User: My target is a CarD-like/TRCF RNAP-interacting domain-containing protein from Coriobacteriaceae: MFSIGEHIIHPGQGVCTVMGYEDAPSPMIILEAKHGHAKTRMMYPVAQQDRLHTCISREVAERLLDDYDEIEVDPFTERNSSLEETYFKKQLKYGAPQTIRVAKTMRQRIRDAEAQDKKPSSYYTRVLKEAHRRALEELAVALECTEDDIEERLAQIDPSFN

The starting binder is a nanobody: QLQLQESGPGLVKPSETLSLTCTVSGGSVIDDNYYWSWIRQPPGKGLEWIGHIYGFFSTTYNPSLENRVTISVDTSKNQFSLKLSSVTAADTAVYYCARHPDLNHDPLDFDYRGQGTLVTVSS

How does it sit on the target?

Reply: Every structure and change in binding here is computed rather than measured. Numbering runs sequentially along each chain, not by an antibody scheme.

In the binder's CDR2, Tyr54 rests against target His10, Pro11 and Gly12 and hydrogen-bonds to Lys93, while Phe57 lies against target Tyr44, Pro45, Gln48 and Arg51. Binder residues 58 to 60 follow the target strand around Met43, and framework Glu66 pairs with target Arg41.

From CDR1, Asp32 binds target Lys93, and Tyr35 hydrogen-bonds to target Gly12 and Gln13. From CDR3, Asp102, Leu103 and His105 meet the target helices carrying Lys89, Lys93 and Glu130.

User: The first round is S58W. Binder Ser58 hydrogen-bonds to target His10 and touches Tyr44. Which binds more strongly, the variant or the start?

Reply: The start is predicted to bind more strongly, so it remains the incumbent, the best design so far. The variant has no reliable placement, possibly because tryptophan is too large for the site and loses the serine's hydrogen bond.

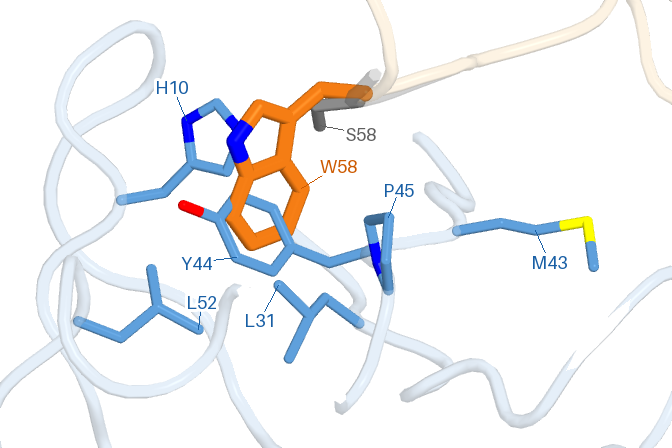
S58W laid onto the earlier pose, with the old side chain gray, the new one orange, and target residues including His10 and Tyr44 blue. In every panel, a dashed line is a polar contact in that particular model; the description keeps to bonds found in a majority of the models.

User: Binder Thr59 makes a backbone-to-backbone hydrogen bond with target Met43. What's the verdict on T59L?

Reply: Favorable: predicted binding is stronger, and this becomes the incumbent. Leu59 keeps the backbone bond and also nestles against target Met43, as binder Tyr61 now does. A nonpolar side chain probably suits the greasy methionine better than threonine does.

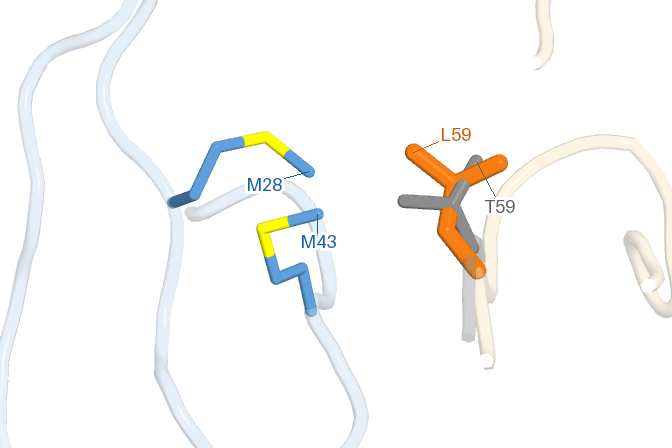
T59L beside target Met28 and Met43.

User: With binder Tyr61 now touching target Met43, could Y61W cost some grip?

Reply: Yes, the modelled grip loosens greatly, and Tyr61 stays. No dependable pose emerges, so it is only an inference that the larger ring fits poorly beside the target strand.

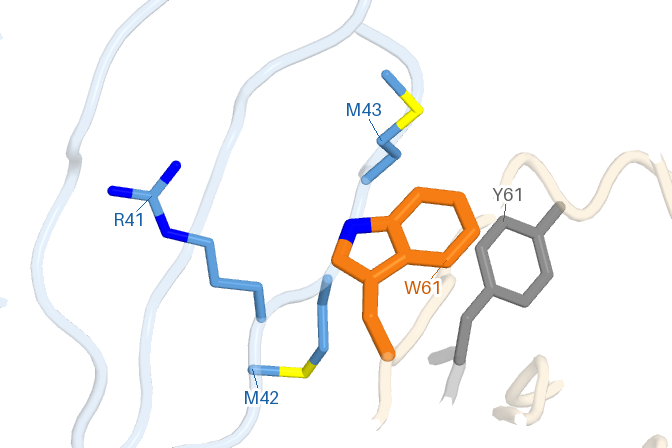
Y61W near target Arg41, Met42 and Met43.

User: Binder Phe56, in CDR2, has no steady contact with the target. What does F56G do to the interaction?

Reply: It tightens the predicted interaction greatly and joins T59L in the incumbent. Gly56 has no steady contact either, so contacts don't explain the gain. Glycine may allow a backbone turn that phenylalanine strains, helping its neighbors settle.

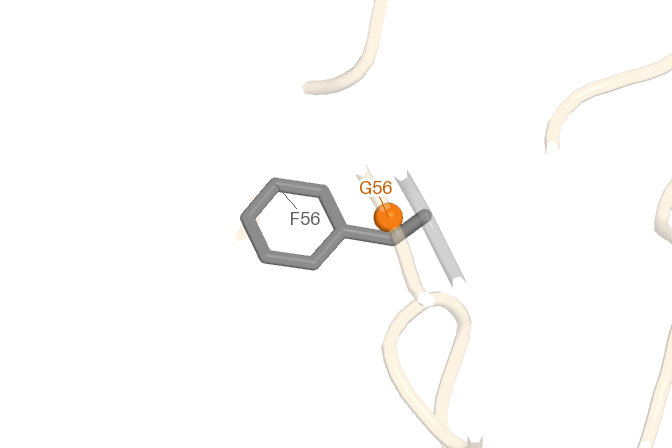
F56G, with no target residue close enough to draw.

User: Back at binder Ser58, with its bond to target His10 and contact with Tyr44, is S58I expected to enhance or reduce affinity?

Reply: It is expected to reduce it sharply, so the incumbent stands. The variant cannot be placed with confidence. Isoleucine and tryptophan both add bulk and remove the hydroxyl, which suggests a need for a small hydrogen-bonding residue.

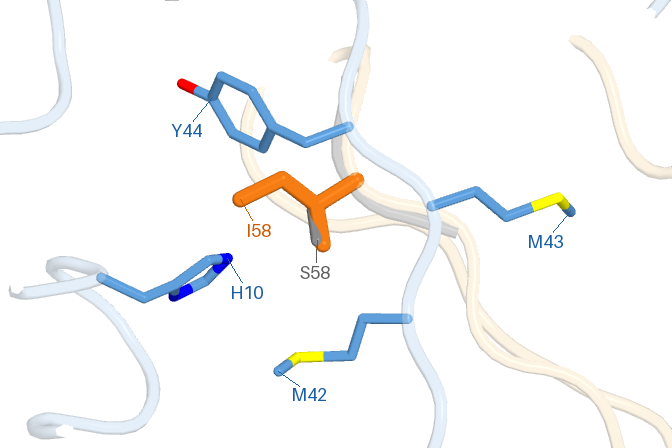
S58I laid onto the earlier pose, near target His10, Met43 and Tyr44.

User: Binder Tyr54 covers target His10, Pro11 and Gly12. How does Y54V rank against the incumbent?

Reply: The incumbent is predicted to bind far more strongly and is kept. The variant finds no convincing pose. Valine is probably too short to cover the target loop as the flat ring does.

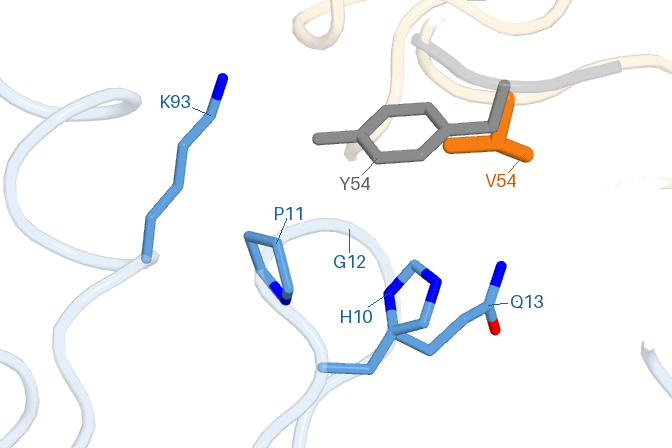
Y54V with target His10, Pro11, Gly12 and Lys93.

User: Binder Asp32 holds target Lys93 through a salt bridge and a backbone hydrogen bond. What's the verdict on D32Y?

Reply: Unfavorable: computed binding is much weaker, and Asp32 stays. The new contacts are uncertain, but neutral tyrosine cannot form the salt bridge, and its bulk may add to the cost.

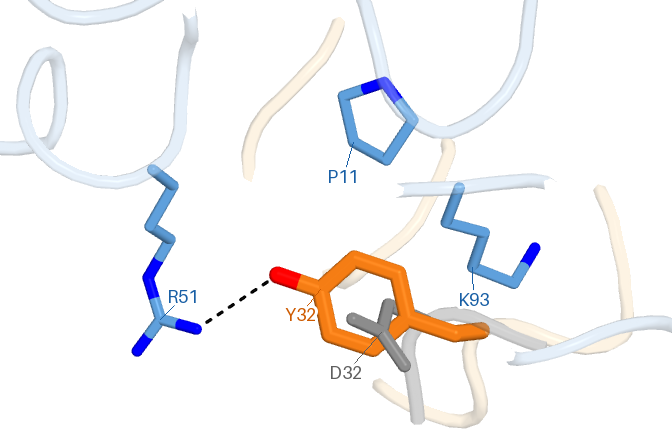
D32Y near target Pro11, Arg51 and Lys93.

User: Binder Pro101, in CDR3, makes no lasting target contact. Could P101D loosen the grip?

Reply: No, the predicted grip tightens, and the incumbent now carries F56G/T59L/P101D. Asp101 forms a salt bridge with target Lys89, and binder His105 gains packing against target Glu130. Another negative charge likely suits this lysine-bearing helix, though removing proline may also let the loop adjust.

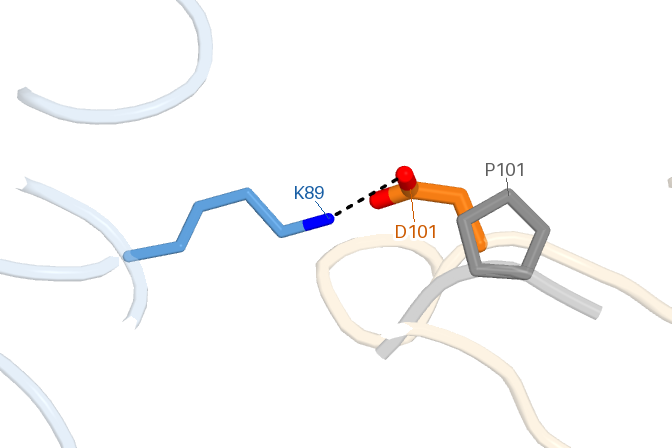
P101D beside target Lys89.

User: Binder Leu59 both touches target Met43 and bonds to its backbone. What does L59Y do?

Reply: It loosens the modelled interaction, so leucine stays. Tyr59 keeps the backbone bond, but its ring lies against target Met28 instead of Met43. That exchange of methionines appears to be a poor trade.

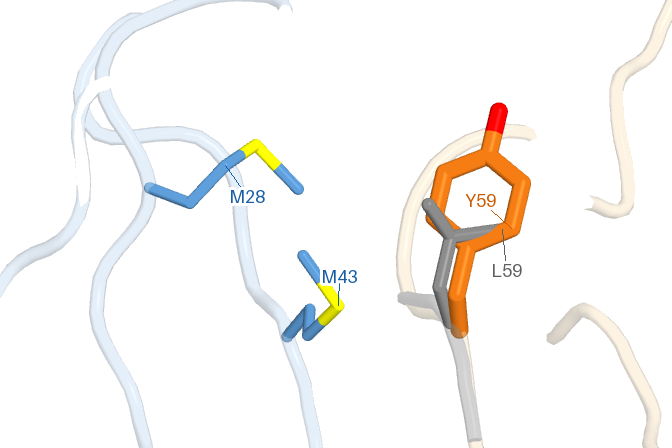
L59Y with target Met28 and Met43.

User: Is D32K expected to raise or lower affinity, given binder Asp32's salt bridge and backbone bond to target Lys93?

Reply: It is expected to lower it, and the incumbent holds. Lys32 retains the backbone bond but loses the salt bridge and brings a positive charge near target Arg51. Together with D32Y, this suggests that the negative charge matters here.

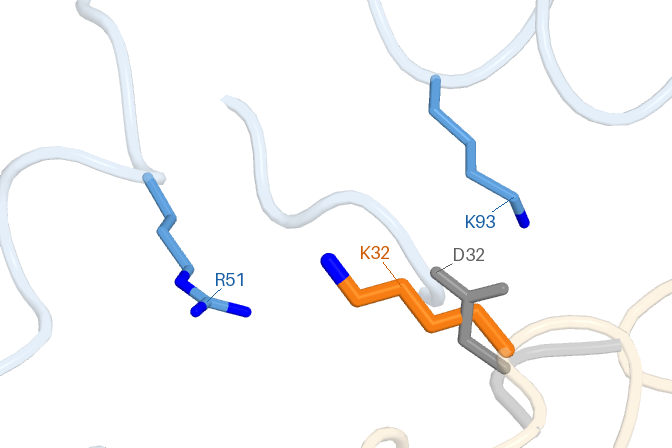
D32K near target Arg51 and Lys93.

User: L59F replaces the binder leucine lying against target Met43. Which is stronger, variant or incumbent?

Reply: The incumbent is predicted to be stronger and stays. Like tyrosine, Phe59 keeps the backbone bond and shifts its packing to target Met28. Since both rings lose ground, their shape is a likelier cause than tyrosine's hydroxyl.

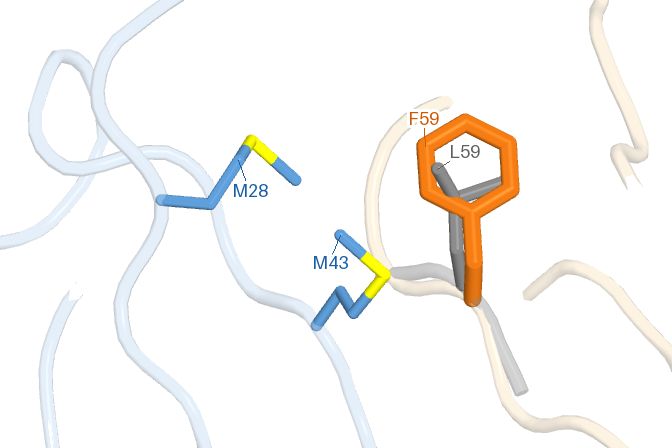
L59F with target Met28 and Met43.

User: In the incumbent, Tyr54 lies over target His10, Pro11 and Gly12 and hydrogen-bonds to Lys93. What's the verdict on Y54R?

Reply: Strongly unfavorable: predicted binding is far weaker, and Tyr54 remains. No trustworthy arrangement emerges. Arginine lacks the aromatic ring, and target Lys93 may repel its charge.

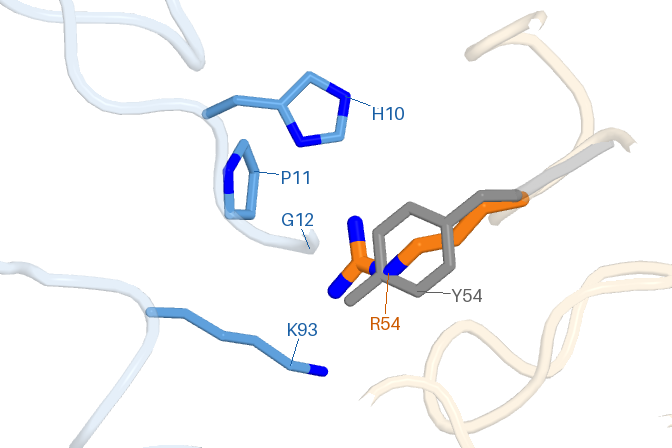
Y54R near target His10, Pro11, Gly12 and Lys93.

User: Could Y54T, replacing that same ring and its hydrogen bond, cost grip?

Reply: Yes, the computed grip loosens greatly, leaving the incumbent in place. Thr54 only grazes target His10. Binder Asn33 gains a hydrogen bond to target Lys93, but binder Asp102 loses its salt bridge to target Lys89, and binder Leu103 leaves target Arg126 and Val127. All three replacements suggest that the tyrosine is an anchor, perhaps one that also keeps CDR3 seated.

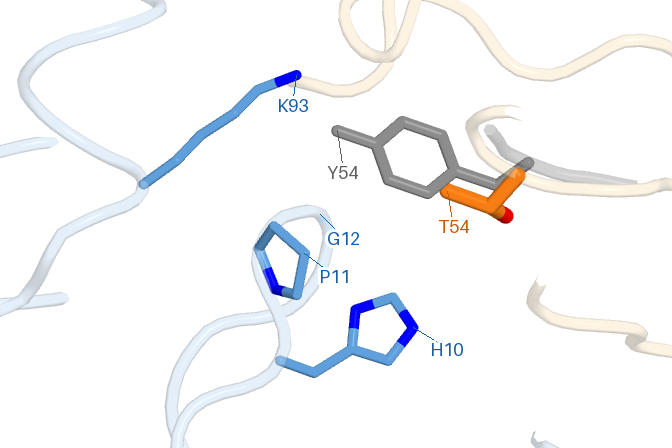
Y54T near target His10, Pro11, Gly12 and Lys93.

User: Binder Thr60 rests against target Met42. What does T60H do to the interaction?

Reply: Nothing notable: the predicted interaction holds, and Thr60 is kept. His60 touches target Gln13 and Thr40 as well as Met42, and binder Tyr61 gains a backbone bond with target Arg41. However, binder Leu59 loses its packing against target Met43, so gains and losses may cancel.

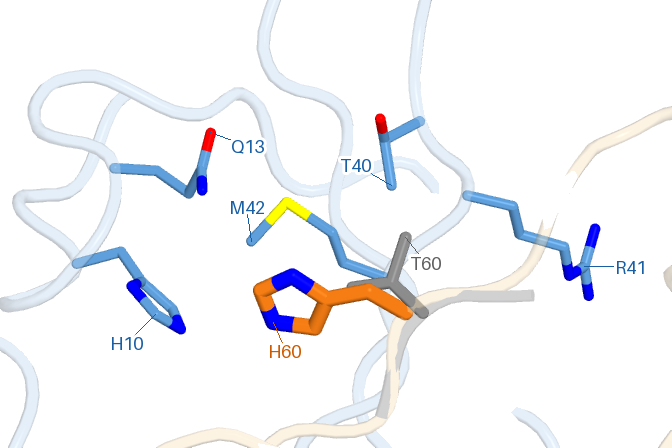
T60H among target Gln13, Thr40, Arg41 and Met42.

User: Binder His105 touches and hydrogen-bonds to target Glu130. Is H105R expected to enhance or reduce affinity?

Reply: It is expected to do neither, so His105 stays. Arg105 forms a salt bridge with target Glu130 but also sits near target Arg133, where repulsion plausibly offsets the attraction.

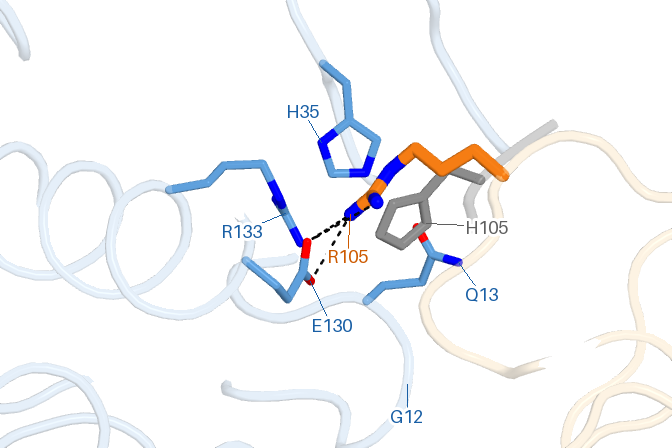
H105R near target His35, Glu130 and Arg133.

User: Binder Asn33, in CDR1, only brushes target Thr86 and Lys89. How does N33D rank against the incumbent?

Reply: They look equivalent in the predictions, and the substitution is not carried forward. Asp33 makes a backbone hydrogen bond to target Lys89 and a salt bridge with Lys90. These contacts don't explain the lack of gain, though the cost of stripping water from charges may balance them.

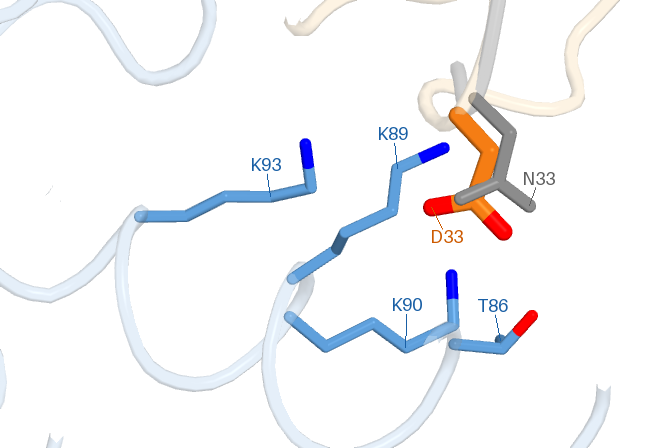
N33D near target Thr86, Lys89 and Lys90.

User: Which design ranks best overall?

Reply: The one carrying F56G/T59L/P101D, which has a confidently modelled interface and is predicted to bind far more strongly than the start: QLQLQESGPGLVKPSETLSLTCTVSGGSVIDDNYYWSWIRQPPGKGLEWIGHIYGGFSLTYNPSLENRVTISVDTSKNQFSLKLSSVTAADTAVYYCARHDDLNHDPLDFDYRGQGTLVTVSS

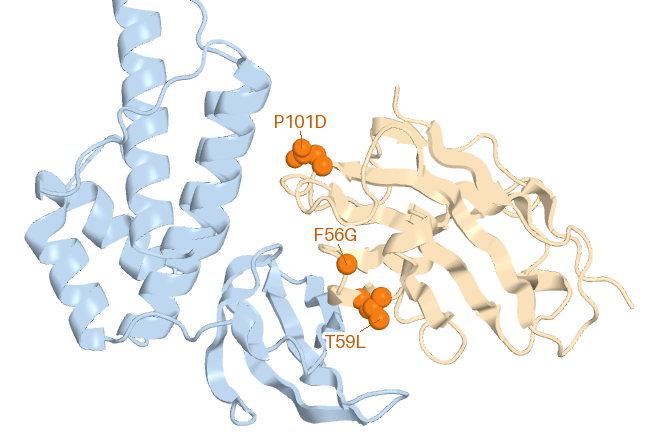
The whole final complex, with the target pale blue, the binder pale orange, and side chains that differ from the start as orange spheres.

User: What does this target want from a binder?

Reply: The predictions favor a closely fitted CDR2: tyrosine at 54 over target His10 to Gly12, a small hydrogen-bonding serine at 58, and leucine at 59 with tyrosine at 61 against target Met43. Glycine is strongly preferred to phenylalanine at 56, possibly for loop shape. They also favor aspartates at binder positions 32 and 101, facing target Lys93 and Lys89. Binder Tyr35, Phe57, Glu66, Asp102 and Leu103 make contacts too, but no round tests them.

The changes to avoid in the binder are bulk at 58, aromatic rings at 59, tryptophan at 61, and loss of Tyr54 or the negative charge at 32. New contacts alone are not enough, since those at binder positions 33, 60 and 105 leave predicted binding about the same.